The starting design is a 118-residue nanobody modelled against a C-type lectin domain family 2 member B-like protein from snakes.

Target: MLENRTKEEAALWQWKILTLTEIFRDLQIGKVLNCSICKIQWMQLSKKCYFFRNREMNWYSSQAFCQEENADLMVVTSKEEMQFLKFHASMQYYLDPKRYQYDKFWIGLAYDIVERRWLWIDGTAFKPSRYGALGDHGCAYVQNESLRSQPCGDVAKSICETTVQFGWSI

Starting nanobody: EVQLQASGGGLVQPGGSLRLSCAASGIFMIAADMSWYRQAPGKQREVVATISGDGSTKYQDSVEGRFTISRDMAKNTVYLQMNSLKPEDTAVYFCNAKQLTRNRPEYWGQGTQVTVSS

Co-folded model of the target and the binder:
């Protein structure tokens, strides 16, 4: 609880600093400023909001929960998102130190048996040359700093993602 | 490109059976709700049966016990087995796909006519 709380606080502050830095840069170049924030308990990276859900569910139920929040299971589209994912997954998982394992977090990636490849839920292809192979069935999750797969009916925690919903132009 | 191709309609006597097929291309079926709708002459289109990404099913009350929705993931195809058909089941039947993503894009197939007459 001690070191993990400190890491979580540091990650939140770094995220806030990155957001403020972007706002200051936009103001300096005269760009139209949109002031948008995420819901309470959601974390922001750039124009997206993320929620790390502690309740364990299968992959389908996890996606259904994200949709109730007007979101989807996380789709990783950049190195920055992957770093954000791995950092937070490594910090929010020590709920029971007696288990000696990191928690699993579902992401929006599943195997398409028709195309015989991994697809993100937005339809884009997963690039195994960048993140490693995941096998040929199941759904993907993050554990510690690794992408892994398991049957979609198994349980894991989840990460929801949505775009920033509230803003105004100056 | 998303394409939904429905087939299997026809003329059948009351008490008979038909099996409708919907071949889906461009649909990531594990991440979609697949449904059959029907529209009788002069009526609004209504949902008949749905199969979710996890394989769970839901039916309109009037067809529960008589109709069965199923899918073959390897063929990307959804089926509707219609048993104990009644004249009130006469309609054009449509295949529908709704992606589970936040914006929930929705796609429709062409209809197939089912006619139940004595």
């Amino acid at each position: 609880m001690l070191e993990n709380r400190t890491k979580e606080e540091a990650a939140l502050w770094q995220w806030k600093i990155l957001t403020l830095t972007e706002i200051f840069r936009d103001l300096q170049i005269g760009k139209v400023l949109n002031c948008s924030i995420c819901k309470i308990q959601w974390m922001q990276l750039s124009k997206k909001c993320y929620f790390f859900r502690n309740r364990e569910m299968n992959w389908y139920s996890s996606q259904a929960f994200c949709q109730e929040e007007n979101a989807d299971l996380m789709v990783v589209t950049s190195k920055e998102e992957m770093q954000f994912l791995k950092f937070h997954a490594s910090m929010q998982y020590y709920l029971d130190p007696k288990r000696y394992q990191y928690d699993k977090f579902w992401i929006g990636l599943a195997y398409d048996i028709v195309e015989r490849r991994w697809l993100w839920i937005d339809g884009t292809a997963f690039k195994p040359s960048r993140y490693g192979a995941l096998g040929d069935h199941g759904c993907a999750y993050v554990q510690n700093e690794s992408l892994r797969s398991q049957p979609c009916g198994d349980v894991a925690k989840s990460i929801c993602e949505t775009t920033v919903q509230f803003g105004w132009s100056i | 490109e998303v394409q939904l191709q429905a087939s299997g309609g026809g003329l059948v006597q009351p008490g008979g059976s038909l099996r409708l097929s919907c071949a889906a291309s461009g649909i990531f079926m594990i991440a979609a709700d697949m449904s059959w709708y029907r529209q009788a002459p002069g009526k609004q289109r209504e949902v008949v049966a749905t199969i979710s990404g996890d394989g769970s099913t839901k039916y309109q009350d009037s067809v529960e016990g008589r109709f069965t929705i199923s899918r073959d993931m390897a063929k990307n195809t959804v089926y509707l087995q219609m048993n104990s058909l009644k004249p009130e089941d006469t309609a054009v039947y449509f295949c529908n796909a709704k992606q589970l993503t936040r914006n929930r894009p929705e796609y429709w197939g062409q209809g197939t006519q089912v006619t139940v007459s004595s």

Everything said here about binding comes from computed structures and outcomes, with nothing measured. Residues are numbered sequentially along each chain, not by an antibody scheme.

The nanobody's CDR1 lays Phe28 against the target's Ala110, Tyr111, Asp112 and Leu119, with Ile30 beside target Tyr60 and Ala110. From CDR2, Asp54 also meets Tyr60, while framework Asn76 touches target Val114. CDR3 runs along a target helix and the following loop, its backbone hydrogen bonding to Gln63, Gln67 and Asp72.

The first step puts isoleucine in place of the nanobody's Phe28, and leucine in place of Thr101, which touches target Ile121 and bonds to Gln67 through its backbone. The variant is predicted to bind worse and is set aside. Leu101 keeps both contacts, but Ile28 reaches only Leu119. Losing the broad aromatic ring is a plausible cause, though the mutations are not tested separately.

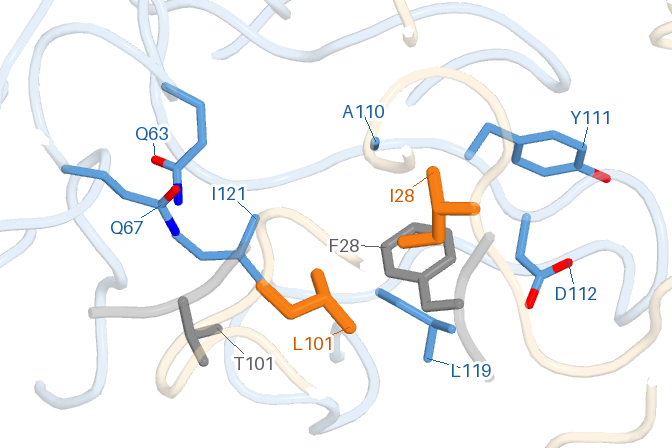
Isoleucine at 28 and leucine at 101 near target Leu119, Gln67 and Ile121, with old side chains gray, new ones orange and target residues blue. Here and below, any dashes link polar atoms that lie close in one sampled model; the discussion ignores those that don't recur across predictions.

Next comes alanine in place of Leu100, whose backbone bonds to the target's Gln63 and Gln67. Computed binding is about the same, so the starting design stays. Ala100 makes the same bonds, suggesting that the leucine side chain adds little.

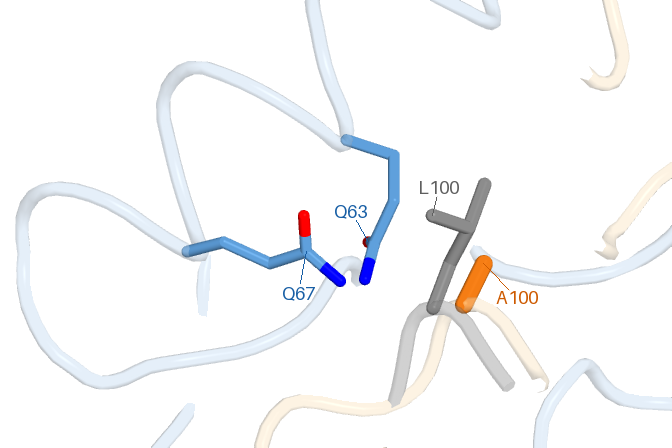
Alanine at 100 beside target Gln63 and Gln67.

Four mutations then arrive together: arginine in place of Ile30, alanine in place of Ser52, methionine in place of Leu100 and glutamate in place of Pro105. Ile30 touches target Tyr60 and Ala110 and Leu100 bonds to the helix, while the other two have no regular partner. The predicted effect is strongly negative. The nanobody cannot be placed reliably, so no contacts single out a cause.

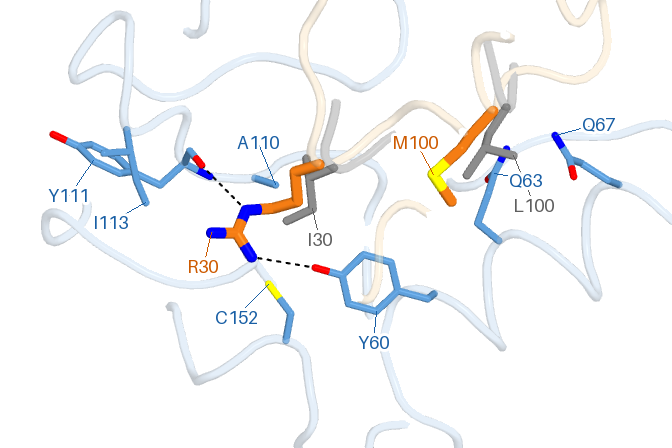
Arginine at 30 and methionine at 100, with target Tyr60, Gln63, Gln67 and Ala110.

Another step tries arginine in place of Leu100, where only the backbone engages the target. This is predicted to bind better and becomes the best design so far. Arg100 keeps the backbone bonds, adds hydrogen bonds to target Tyr60 and Gln67, and lies against Tyr60, Ala64 and Gln67. A long side chain with a polar tip seems to suit this partly polar helix face. Nearby, the nanobody's Ile30 and Ala31 now reach target Trp59, and Asp33 bonds to Tyr60.

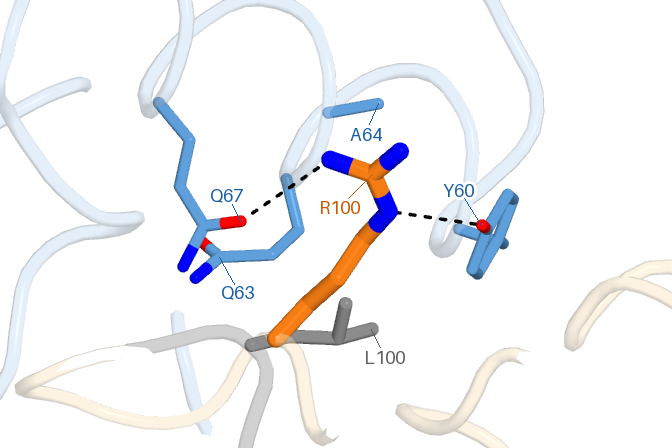
Arginine at 100 with target Tyr60, Gln63, Ala64 and Gln67.

On that design go tyrosine in place of Gly53, methionine in place of Arg100, arginine in place of Thr101 and lysine in place of Arg102. Gly53 grazes target Tyr60, Arg100 and Thr101 hold the helix, and Arg102 here forms salt bridges with target Asp72 and Glu161. Computed binding goes down sharply, and no dependable pose emerges. Disturbing three consecutive contact residues may be more than CDR3 can absorb.

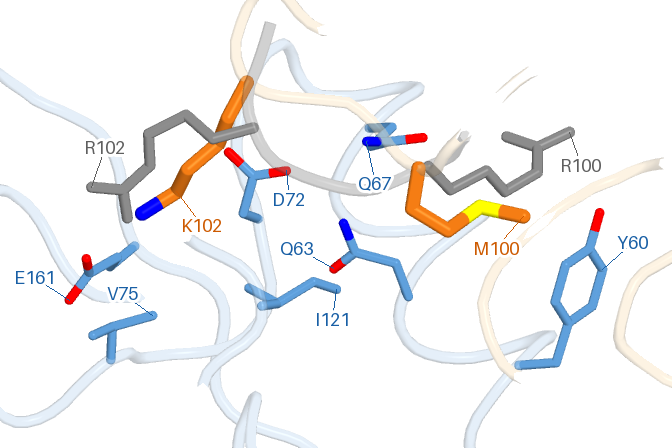
Methionine at 100 and lysine at 102, overlaid on the earlier pose near target Tyr60, Gln67, Asp72 and Glu161.

The following step uses arginine in place of Gly53, at the edge of target Tyr60, and asparagine in place of Thr101, which meets Gln67 and Ile121. The pair is expected to hurt badly, and the binding position becomes uncertain. Arginine may be too large for a site that held glycine, or asparagine too polar beside Ile121.

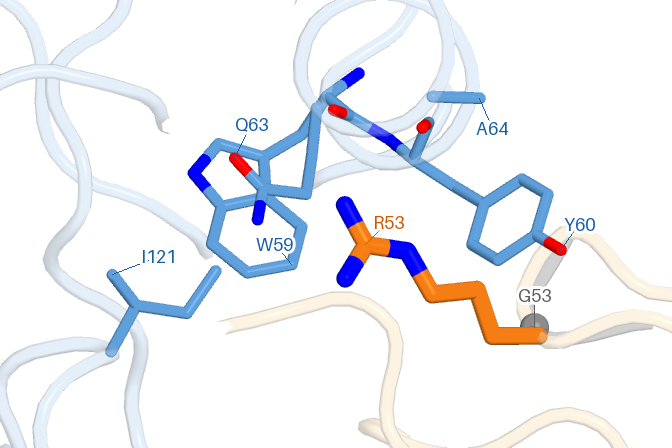
Arginine at 53, overlaid on the earlier pose near target Trp59, Tyr60 and Gln63.

A single mutation follows: tyrosine in place of Phe28, whose ring now rests on the target's Ala110, Asp112 and Leu119. It is predicted to bind far more weakly, with no trustworthy placement. The only addition is a hydroxyl, so this site probably lacks either the room or a hydrogen bond partner for it.

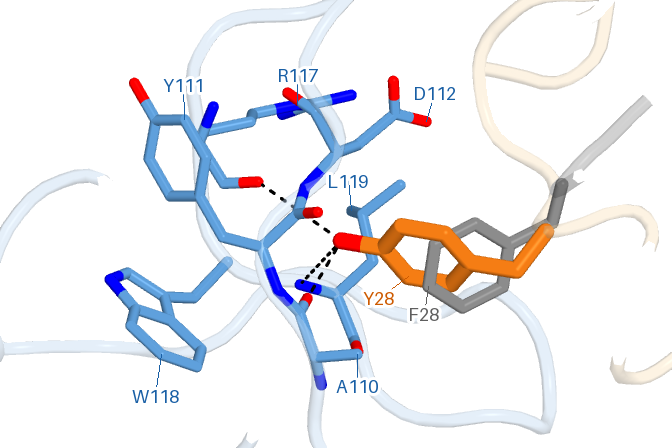
Tyrosine at 28 among target Ala110, Tyr111, Asp112 and Leu119.

Then come tyrosine in place of Asp54, which touches target Tyr60, and phenylalanine in place of Thr101, next to Gln67 and Ile121. The variant is predicted to bind much worse and finds no settled orientation. Either ring could crowd a surface that previously met a small side chain.

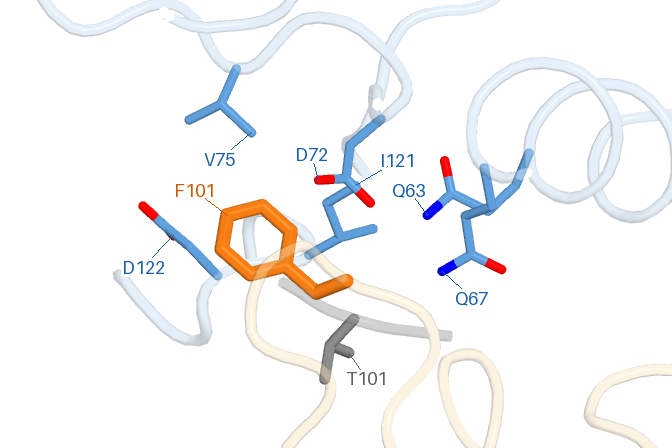
Phenylalanine at 101 near target Gln67, Asp72 and Ile121.

The next step combines tyrosine in place of Phe28, threonine in place of Ser52, histidine in place of Thr101 and tyrosine in place of Arg104. Phe28 covers the target's Leu119 patch, Ser52 now touches Tyr60, and Thr101 and Arg104 both bond to Gln67. Computed binding falls steeply, and the pose is unreliable. Tyr28 did as much alone, so little can be learned about the other three.

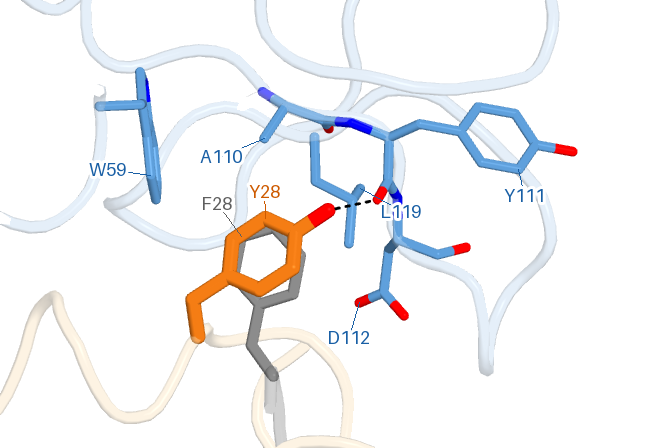
Tyrosine at 28 with target Trp59, Ala110, Asp112 and Leu119.

Still working from the Arg100 design, a step brings tyrosine in place of Ser52, threonine in place of Asp54, histidine in place of Arg102 and glutamine in place of Arg104. The first two original residues touch target Tyr60, Arg102 pairs with Asp72 and Glu161, and Arg104 bonds to the backbone of Gln67. The predicted effect is heavily negative, leaving no credible arrangement to inspect. Histidine is shorter than arginine and mostly uncharged, so lost salt bridges are one possible reason.

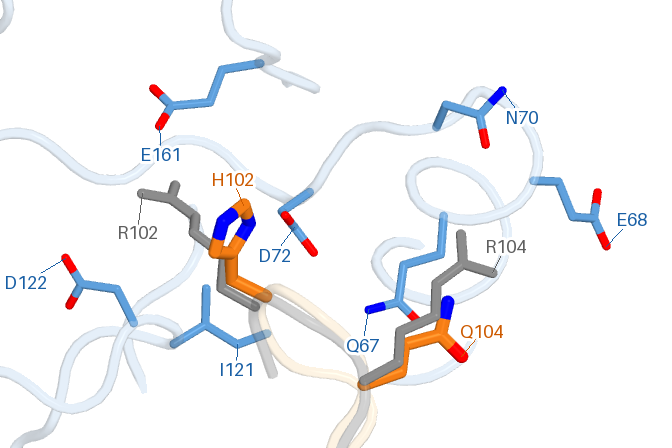
Histidine at 102 and glutamine at 104, overlaid on the earlier pose near target Gln67, Asp72 and Glu161.

Now tyrosine goes in place of Asp33 and leucine in place of Arg100, two residues that hydrogen bond to the target's Tyr60. This is predicted to bind far worse. Tyr33 finds no lasting contact, while Leu100 touches Gln63 and keeps only the backbone bond to Gln67. Losing both bonds to Tyr60 may contribute, as may the extra bulk at 33.

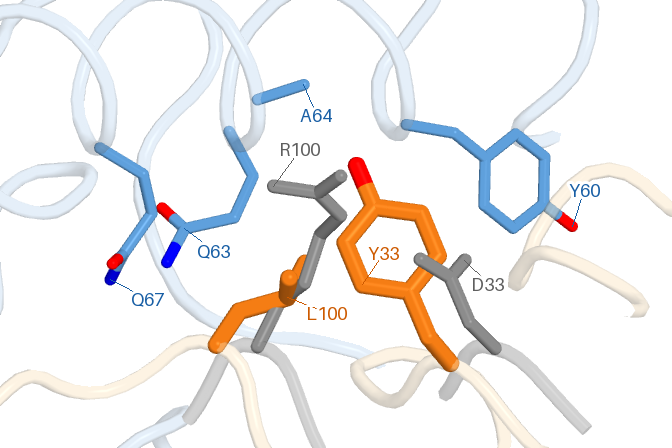
Leucine at 100 and tyrosine at 33, with target Tyr60, Gln63, Ala64 and Gln67.

The next pair is isoleucine in place of Ala31, which touches target Trp59, and glutamate in place of Pro105, which has no regular contact. Computed binding goes up, making this the best design so far. Ile31 spans the target's Trp59 and Ile121, while Glu105 stays out of contact. Fuller hydrophobic packing is the likelier explanation, although neither mutation is isolated. The interface also shifts: the nanobody's Ile30 regains target Tyr60 and Ala110, and Asp33 loses its bond to Tyr60.

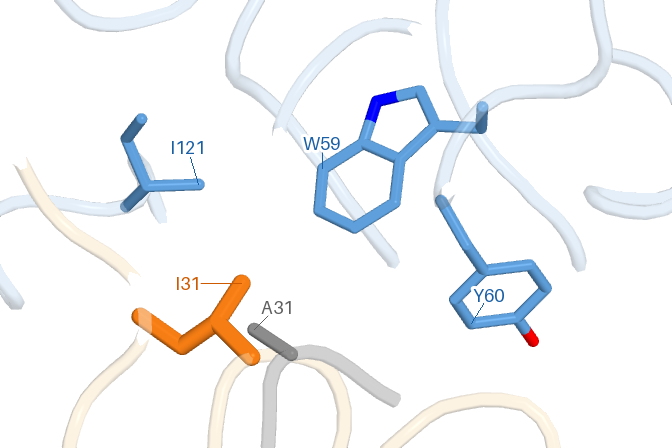
Isoleucine at 31 with target Trp59, Tyr60 and Ile121.

This design receives leucine in place of Phe28, on the target's Ala110, Asp112 and Leu119, and glutamine in place of Arg104, which bonds to the Gln67 backbone. The variant is predicted to bind much more weakly, and its position is unresolved. Leucine is hydrophobic but lacks the flat ring, and glutamine has less reach than arginine, so either could matter.

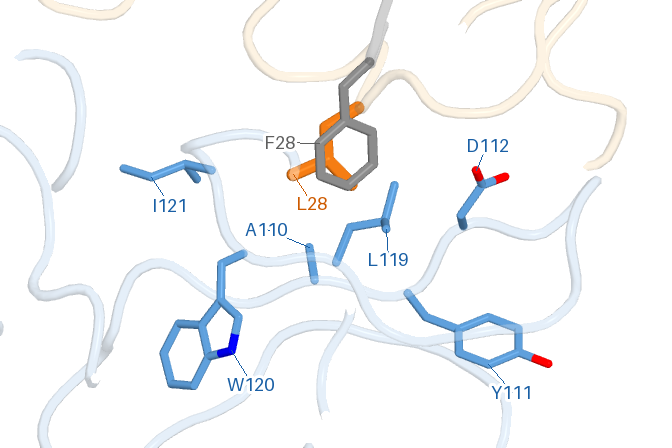
Leucine at 28 near target Ala110, Asp112 and Leu119.

Next is tyrosine in place of Arg102, alone. Here the arginine lies along target Asn70, Ala71 and Asp72, holds Asp72 by both a salt bridge and a backbone bond, and hydrogen bonds to Thr162. The mutation is expected to hurt greatly. Tyr102 keeps only the Asn70 contact and the backbone bond. This acidic spot appears to need a positive charge, which a neutral ring cannot supply.

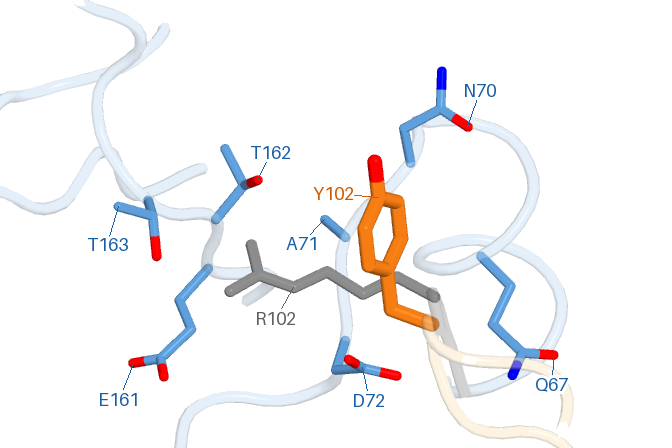
Tyrosine at 102 with target Asn70, Ala71, Asp72 and Thr162.

Another step brings leucine in place of Phe28, methionine in place of Ile30, histidine in place of Arg100 and asparagine in place of Arg102. The two CDR1 residues cover the target's Leu119 patch, Trp59 and Tyr60, and Arg102 pairs with Asp72. Arg100, in this design, retains just a backbone bond to Gln63. Computed binding drops a long way, with no clear docking position. Removing both the ring at 28 and the charge at 102 could well account for that.

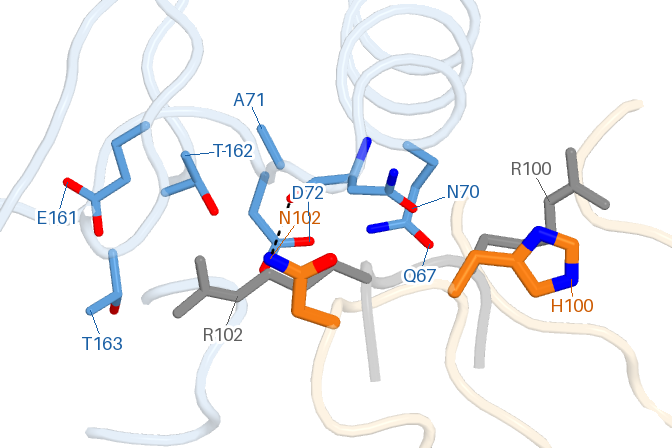
Asparagine at 102 and histidine at 100, with target Gln67, Asn70 and Asp72.

Then come aspartate in place of Ile30, valine in place of Ile31, asparagine in place of Asp54 and lysine in place of Arg104. Both isoleucines touch target Trp59, Asp54 meets Tyr60, and Arg104 bonds to Gln67. The predicted effect is severely negative, and the modelled complex is too uncertain to read. A negative charge against the aromatic Trp59 and Tyr60 is one suspect.

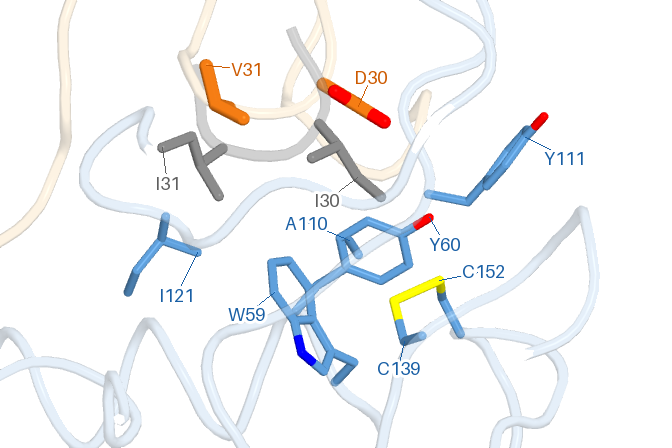
Aspartate at 30 and valine at 31, overlaid on the earlier pose near target Trp59, Tyr60 and Ile121.

The next step puts proline in place of Ile30, alanine in place of Ser52, valine in place of Arg100 and arginine in place of Asn103. Ile30 touches target Trp59, Tyr60 and Ala110, Arg100 has its backbone bond to Gln63, and the other two lack consistent partners. The result is predicted to bind more tightly and becomes the best design so far. Pro30 keeps only Trp59, while Val100 retains the backbone bond and nestles against Ala64 and Gln67. Ala52 and Arg103 make no regular contact, but the nanobody's Arg104 gains a hydrogen bond to target Asn70. Proline may stiffen CDR1 and valine may fit the helix compactly, though the credit belongs to the set.

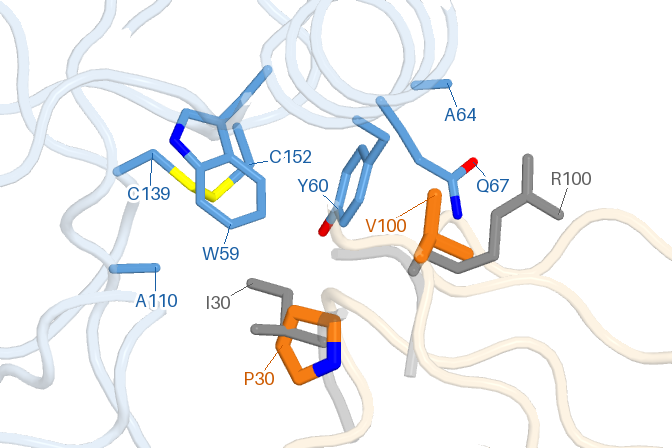
Proline at 30 and valine at 100, with target Trp59, Ala64 and Gln67.

Onto this go glutamate in place of Phe28, which covers target Ala110, Asp112 and Leu119, and arginine in place of Gly53, which just brushes Tyr60. The pair is predicted to bind far worse, has no reliable pose and is dropped. Glutamate would bring a negative charge near Asp112 while removing the ring, and arginine may again crowd position 53.

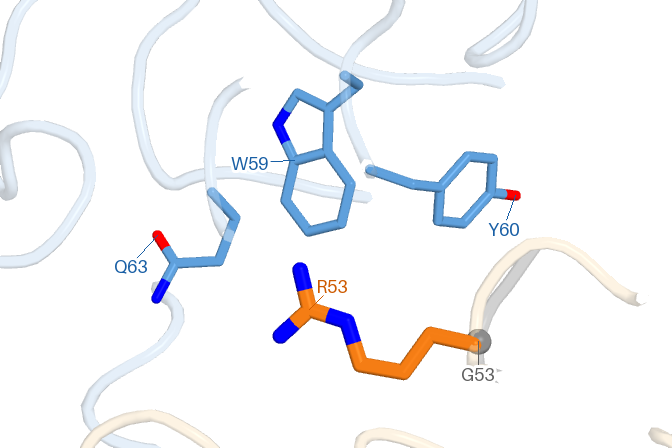
Arginine at 53, overlaid on the earlier pose near target Trp59, Tyr60 and Gln63.

The best design overall is therefore the one carrying Pro30, Ile31, Ala52, Val100, Arg103 and Glu105. It is predicted to bind far better than the start, and its modelled interface is confident.

Final nanobody: EVQLQASGGGLVQPGGSLRLSCAASGIFMPIADMSWYRQAPGKQREVVATIAGDGSTKYQDSVEGRFTISRDMAKNTVYLQMNSLKPEDTAVYFCNAKQVTRRREEYWGQGTQVTVSS

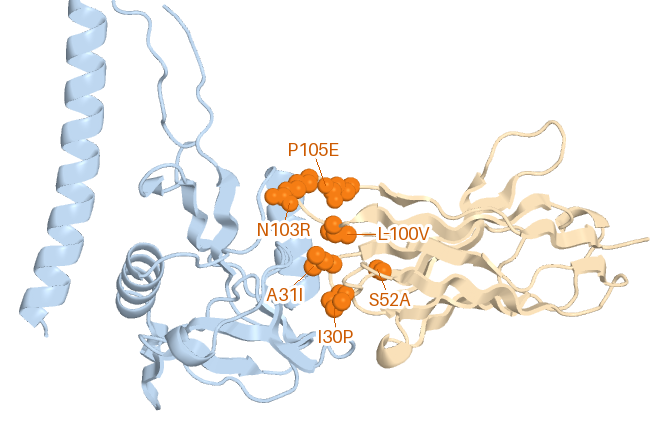
The whole final complex, with the target pale blue, the nanobody pale orange and side chains that differ from the start as orange spheres.

For this target, the predictions favor two anchors on the binder: phenylalanine at 28 against the target's Ala110, Asp112 and Leu119, and arginine at 102 paired with Asp72. Tyrosine alone at either position sharply lowers computed binding, and every other variant that changes them also fares worse.

Between the anchors, the favored design offers nonpolar side chains to target Trp59, with proline at 30 and isoleucine at 31, the latter also reaching Ile121. Its CDR3 backbone at 100 and 101 bonds to target Gln63 and Gln67, and Arg104 holds Gln67 and Asn70. Position 100 is more accommodating, with arginine or valine appearing in improved designs. On the weaker evidence of combined mutations, the predictions also favor keeping Thr101, Asp54 and Arg104, and avoiding charge at 30 and bulky side chains at 33, 52 and 53.